# A nanobody against the UPF0102 protein BABL1_gene_376

The binder covers a helix face, a neighboring strand and the loop joining them on BABL1_gene_376, a UPF0102 protein from Candidatus Dependentiae. All structures and binding outcomes here are computer predictions, not measurements.

Target: MKDKITLGLEGENLVAQYLEDKGFEIIDKNYRTKYGEIDIIARNNDLISFVEVKLRQNPKFYLSDLISLSKQNKIIRTALNYTMVKGLSNYILRFDVALVEVFNDTVNINYIENAFTKLD

Starting nanobody: QVQLQESGGGLVQPGGSLRLSCAASGRTFNIFTVSWFRQAPGKEREFVAVANLIYGEAFYADSVQGRFTVSRDDAKNTVYLQMNSLKPEDTAVYYCAIHVLRGGLISPAYWGQGTQVTVSA

Numbering runs sequentially along each chain, following no antibody scheme. Mutations are always in the binder, and each trial builds on the current lead, the best design so far.

## The binding loops across helix and strand

Trial 1 makes N52D+L101P+P108F. In CDR2, Asn52 hydrogen-bonds to target Asn73; in CDR3, Leu101 touches target Thr117 and Pro108 rests on target Asn90, Tyr91 and Ile92. Following these mutations, the target is predicted to be bound far worse than by the starting design. No reliable pose emerges, so contacts cannot show which change is responsible.

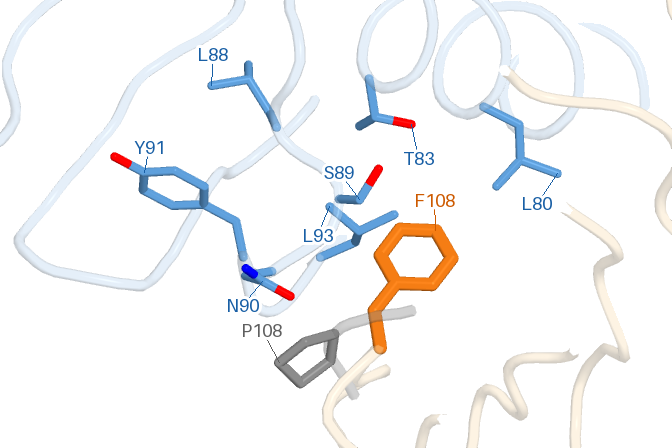
P108F near target Asn90, Tyr91 and Leu93, with the old side chain gray, the new one orange and target residues blue. Here and below, any dashes link polar atoms that lie close in one sampled model; the discussion ignores those that don't recur across predictions.

Trial 2 looks at F32L+L105G+I106V. Phe32, in CDR1, touches target Ile76 and Thr117, and Leu105 lies against target Ile92 and Arg94. Ile106 pairs its backbone with target Leu93 and contacts target Leu93, Phe95 and Thr117. The predicted call: binding is greatly reduced. The binder cannot be placed with confidence. All three side chains shrink, so lost hydrophobic packing is a plausible cause.

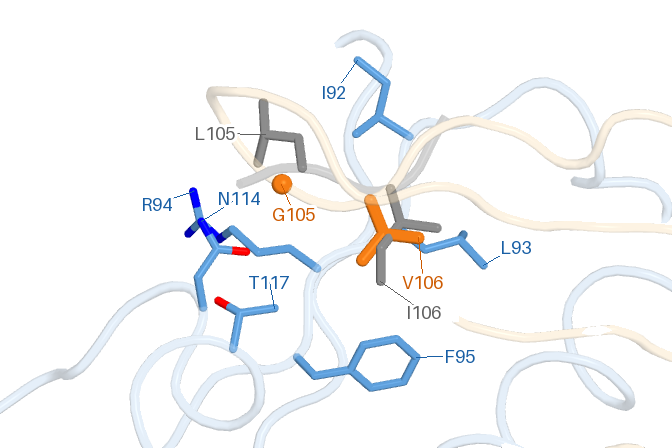
I106V+L105G beside target Ile92, Leu93, Arg94 and Phe95.

Trial 3 makes F32I alone, replacing the ring that touches target Ile76 and Thr117. This binder is a stronger predicted hit and becomes the current lead. Ile32 only grazes target Leu80, but the pose shifts. Binder Ser35 and Phe47 reach target Met84, and binder Tyr55 reaches target Arg77. Meanwhile, binder Asn52 and Phe59 leave target Asn73, and binder His99 leaves target Leu93. Removing the ring may let the binder settle better against the helix.

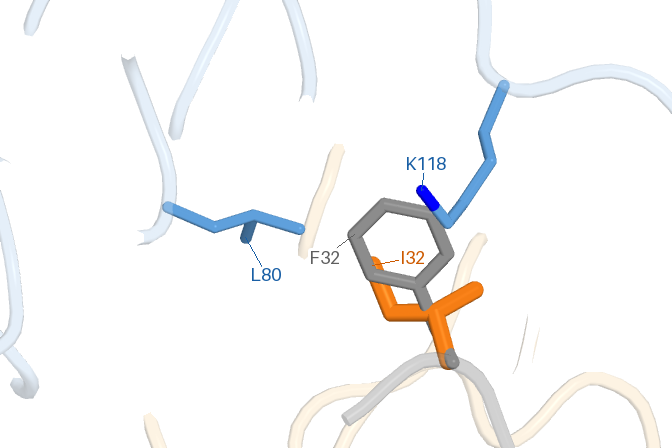
F32I near target Leu80 and Lys118, with the old binder laid onto the new pose.

For trial 4, consider E57F+H99Y+P108M. Glu57 forms a salt bridge with target Arg77, His99 touches target Ser89, and Pro108 covers target Asn90 through Ile92. Relative to the current lead, predicted affinity is sharply lowered. There is no dependable pose. Losing the charge pair, adding bulk or giving up proline's rigidity could each contribute.

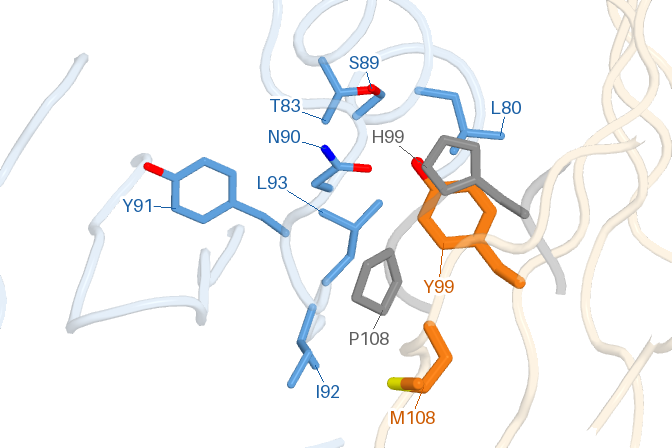
H99Y+P108M beside target Ser89, Asn90, Tyr91 and Ile92.

Trial 5 is I106L, at the residue that pairs backbones with target Leu93 and nestles against target Leu93 and Phe95. Following this mutation, the target is expected to be bound far worse than by the current lead. Leu106 keeps the backbone bond and touches target Phe95, but loses its packing with target Leu93. Binder Ser35 and Phe47 also leave target Met84, and binder Trp111 loses its hydrogen bond to target Asn90. Leucine and isoleucine are equal in size, so the position of the branch probably matters.

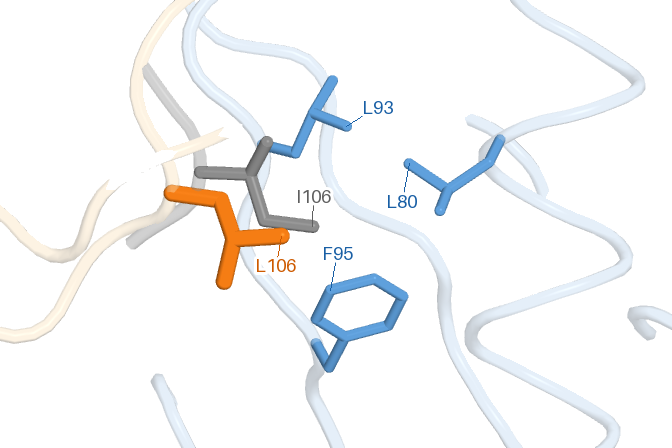
I106L among target Leu80, Leu93 and Phe95.

## CDR2 at the helix, CDR3 at the connecting loop

Trial 6 looks at N52Y, where Asn52 now only brushes target Arg77 and Leu80. The predicted call: binding is enhanced, and the mutation is kept. Tyr52 and binder Ile106 both settle against target Leu80, binder Thr33 meets target Met84, and the backbone of binder Gly103 bonds to target Asn114. The ring likely covers hydrophobic helix surface that asparagine hardly reaches.

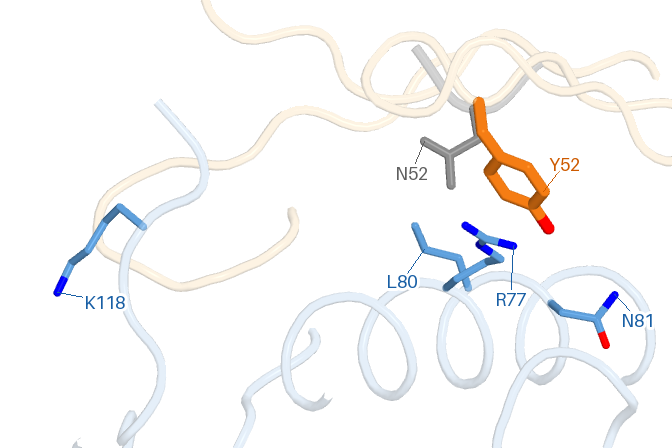
N52Y beside target Arg77, Leu80 and Asn81.

Trial 7 combines Y55F+A58P+H99R. Tyr55 touches target Asn73 and Arg77, hydrogen-bonding to the former's backbone; Ala58 has no stable contact; His99 touches target Ser89. This binder is a stronger predicted hit than the current lead, and all three mutations carry forward.

Phe55 lies against target Asn73 and Ile76, and Pro58 skims target Arg77. Arg99 hydrogen-bonds to the backbone of target Leu88, Ser89 and Tyr91 and contacts target Ser89 and Leu93. At target Arg77, binder Tyr52 gains contact and binder Glu57 trades its salt bridge for a backbone hydrogen bond. Binder Ser35 leaves target Met84. Arginine suits exposed backbone carbonyls, but this trial alone cannot assign credit.

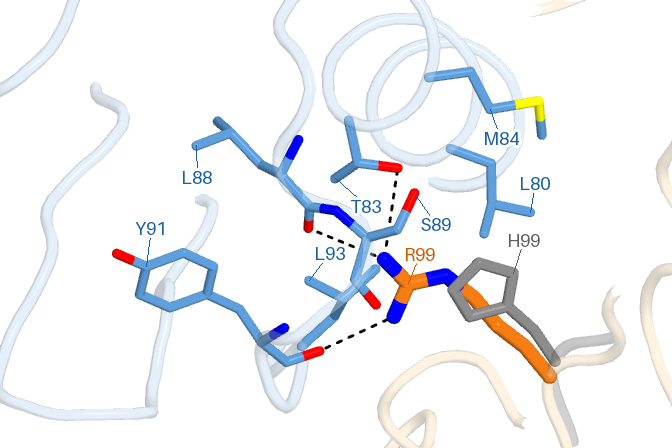
H99R beside target Leu88, Ser89, Tyr91 and Leu93.

For trial 8, consider I54Y+F55R+R99Y. Ile54 grazes target Leu119, Phe55 touches target Asn73 and Ile76, and Arg99 bonds to the target's loop. Predicted affinity falls far below that of the current lead. Tyr54 rests on target Leu119, while Arg55 finds no lasting partner. Tyr99 exchanges the loop bonds for one to target Thr83 and touches target Leu80 and Leu93. Binder Thr33 and Ala109 lose their packing with target Leu80 and Ser89, respectively. The new contacts apparently cannot offset the losses on helix and loop.

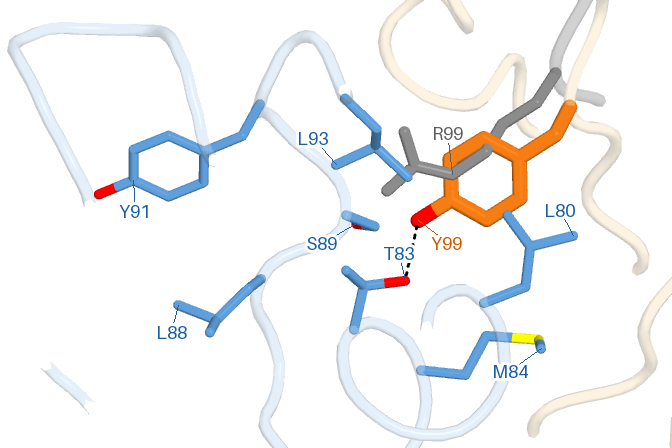
R99Y near target Leu80, Thr83 and Leu93.

Trial 9 makes I32F+R99L+L105I. Ile32 touches target Leu80, Arg99 bonds to the target's loop, and Leu105 covers target Ile92 and Arg94. Following these mutations, the target is predicted to be bound far worse than by the current lead. The pose is too uncertain to read. Restoring Phe32 reverses an earlier gain, though either companion mutation could also hurt.

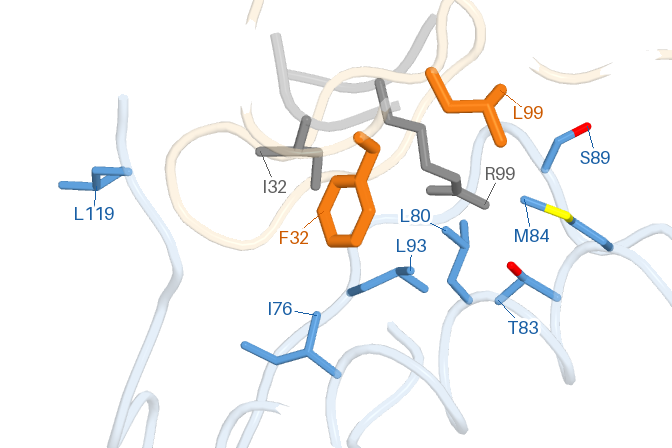
R99L+I32F with target Ile76, Leu80, Ser89 and Leu93.

Trial 10 looks at G56D, a position without lasting target contact. The predicted call: binding is essentially unchanged, so the current lead stays. Asp56 also finds no partner, although binder Phe55 gains contact with target Arg77. The charge is probably tolerated because it lies outside the contact surface.

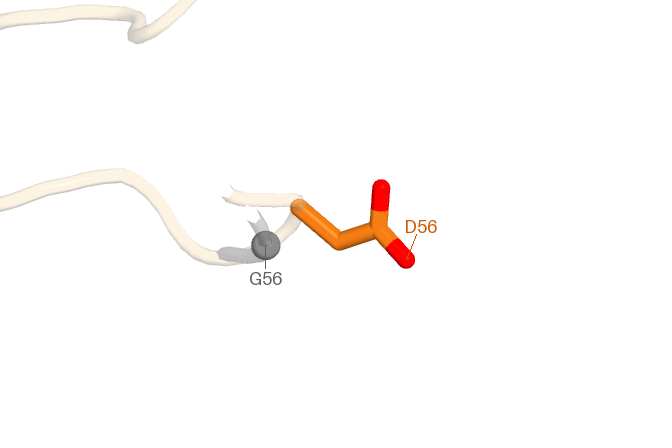
G56D, with no target residue close enough to draw.

Trial 11 makes R99H alone, removing the arginine that bonds to the backbone of target Leu88, Ser89 and Tyr91. This binder is a comparable predicted hit to the current lead, which keeps Arg99. His99 touches target Leu80 and Ser89, and binder Ser35 regains target Met84. Arginine's hydrogen bonds thus seem to offer little net advantage, perhaps because they displace bonds to water. The gain in trial 7 more likely comes from Y55F, A58P or both.

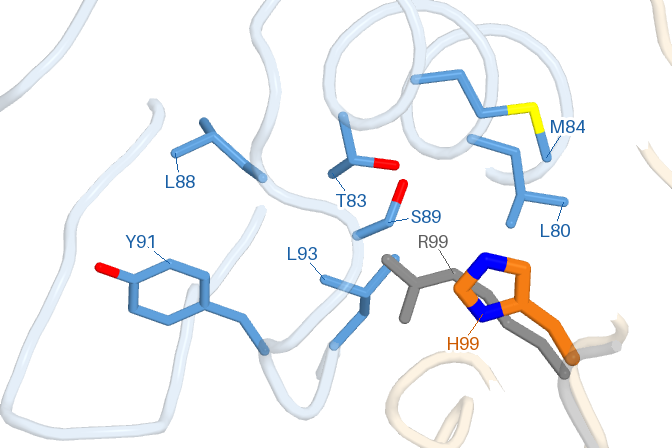
R99H near target Leu80, Met84 and Ser89.

## The helix face and its surroundings

For trial 12, consider V50K, at a CDR2 valine that sits against target Met84. Relative to the current lead, predicted affinity is greatly lowered. No trustworthy pose results. A likely reason is that a long, charged side chain is costly to bury against methionine.

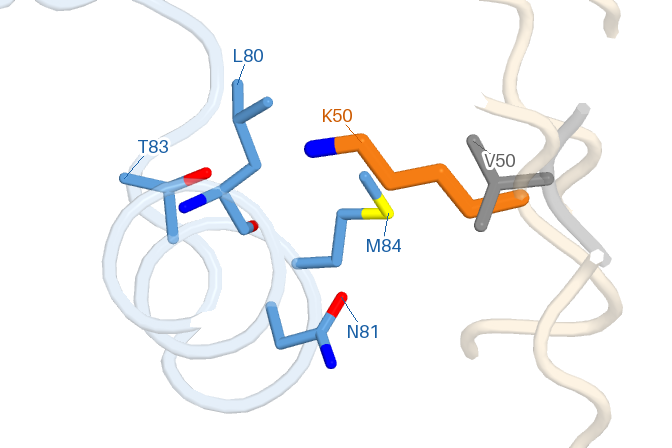
V50K near target Leu80, Asn81 and Met84, with the variant laid onto the earlier design's pose.

Trial 13 combines F29S+G56D+V100R, one mutation in each CDR, at positions with no persistent target contact. Following these mutations, the target is predicted to be bound better, and this design becomes the current lead. None of the new residues steadily engages the target. Binder Phe55 gains target Arg77, but it also does so with G56D alone, so the contacts do not explain the gain. That comparison suggests a role for F29S, V100R or both.

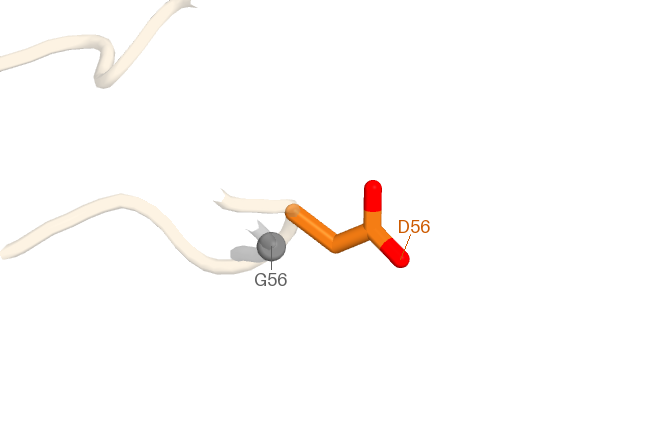
G56D, with no target residue within drawing distance.

Trial 14 looks at Y52K. Tyr52 now spreads over target Arg77, Leu80 and Met84 and hydrogen-bonds to target Asn81. The predicted call: binding is reduced, so tyrosine stays. Lys52 holds no stable contact. Binder Phe37 leaves target Met84, and binder Arg99 and Trp111 lose hydrogen bonds to target Thr83 and Asn90, respectively. Like asparagine, lysine lacks the broad ring that seems to suit this surface.

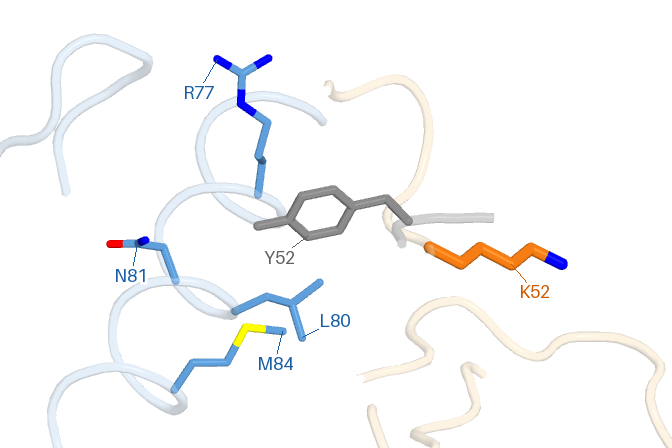
Y52K beside target Arg77, Leu80, Asn81 and Met84.

Trial 15 makes I32T+R99Q+L105Y. Ile32 touches target Leu80, Arg99 bonds to target Thr83 and the loop, and Leu105 covers target Ile92 and Arg94. This binder is a comparable predicted hit to the current lead and is not adopted. Thr32 loses steady contact, and Gln99 only brushes target Leu80, Met84 and Ser89. Tyr105 keeps leucine's contacts and adds target Asn114. Binder Thr33 gains target Met84, while binder Trp111 leaves target Ser89. Gains and losses may cancel, or each may be small.

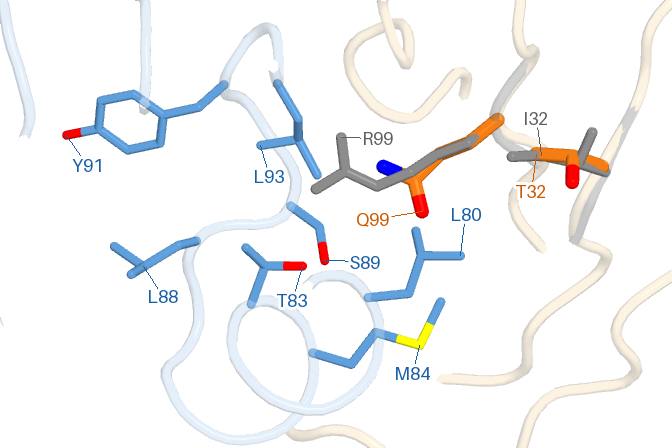
R99Q+I32T near target Leu80, Met84 and Ser89.

## The whole interface

The best design comes from trial 13 and carries F29S+F32I+N52Y+Y55F+G56D+A58P+H99R+V100R. It is predicted to bind far better than the start, with a confidently modelled interface.

Its sequence: QVQLQESGGGLVQPGGSLRLSCAASGRTSNIITVSWFRQAPGKEREFVAVAYLIFDEPFYADSVQGRFTVSRDDAKNTVYLQMNSLKPEDTAVYYCAIRRLRGGLISPAYWGQGTQVTVSA

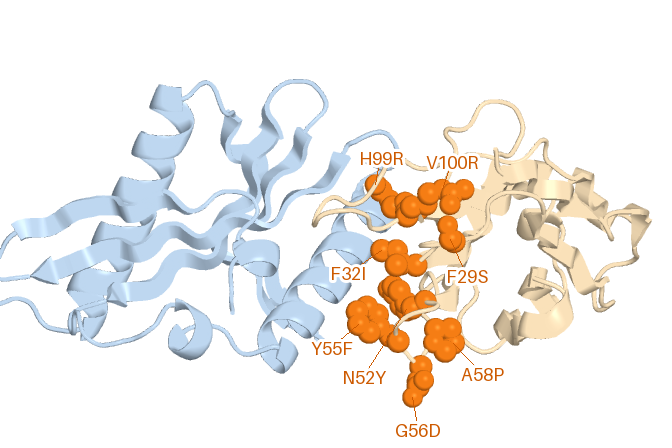
The final complex, with the target pale blue, the binder pale orange and side chains that differ from the start as orange spheres.

On the helix, the predictions favor hydrophobic cover for target Leu80 and Met84. Binder Val50 and framework Phe37 and Phe47 surround the methionine, and the aromatic Tyr52 spans both residues. Binder position 32 does better with isoleucine than phenylalanine, while Phe55 extends the cover to target Asn73 and Arg77.

Along the strand and loop, they favor keeping binder Ile106, with its branched shape and backbone bond to target Leu93, flanked by Leu105 and Pro108. Binder Ala109 adds a backbone bond to target Ser89. Position 99 of the binder accepts arginine or histidine about equally.

The predictions argue against lysine at binder positions 50 and 52 and leucine at 106. Arginine at 55, tyrosine or leucine at 99, smaller residues at 105 and 106, and replacements for Pro108 deserve caution, though they are seen only alongside other mutations.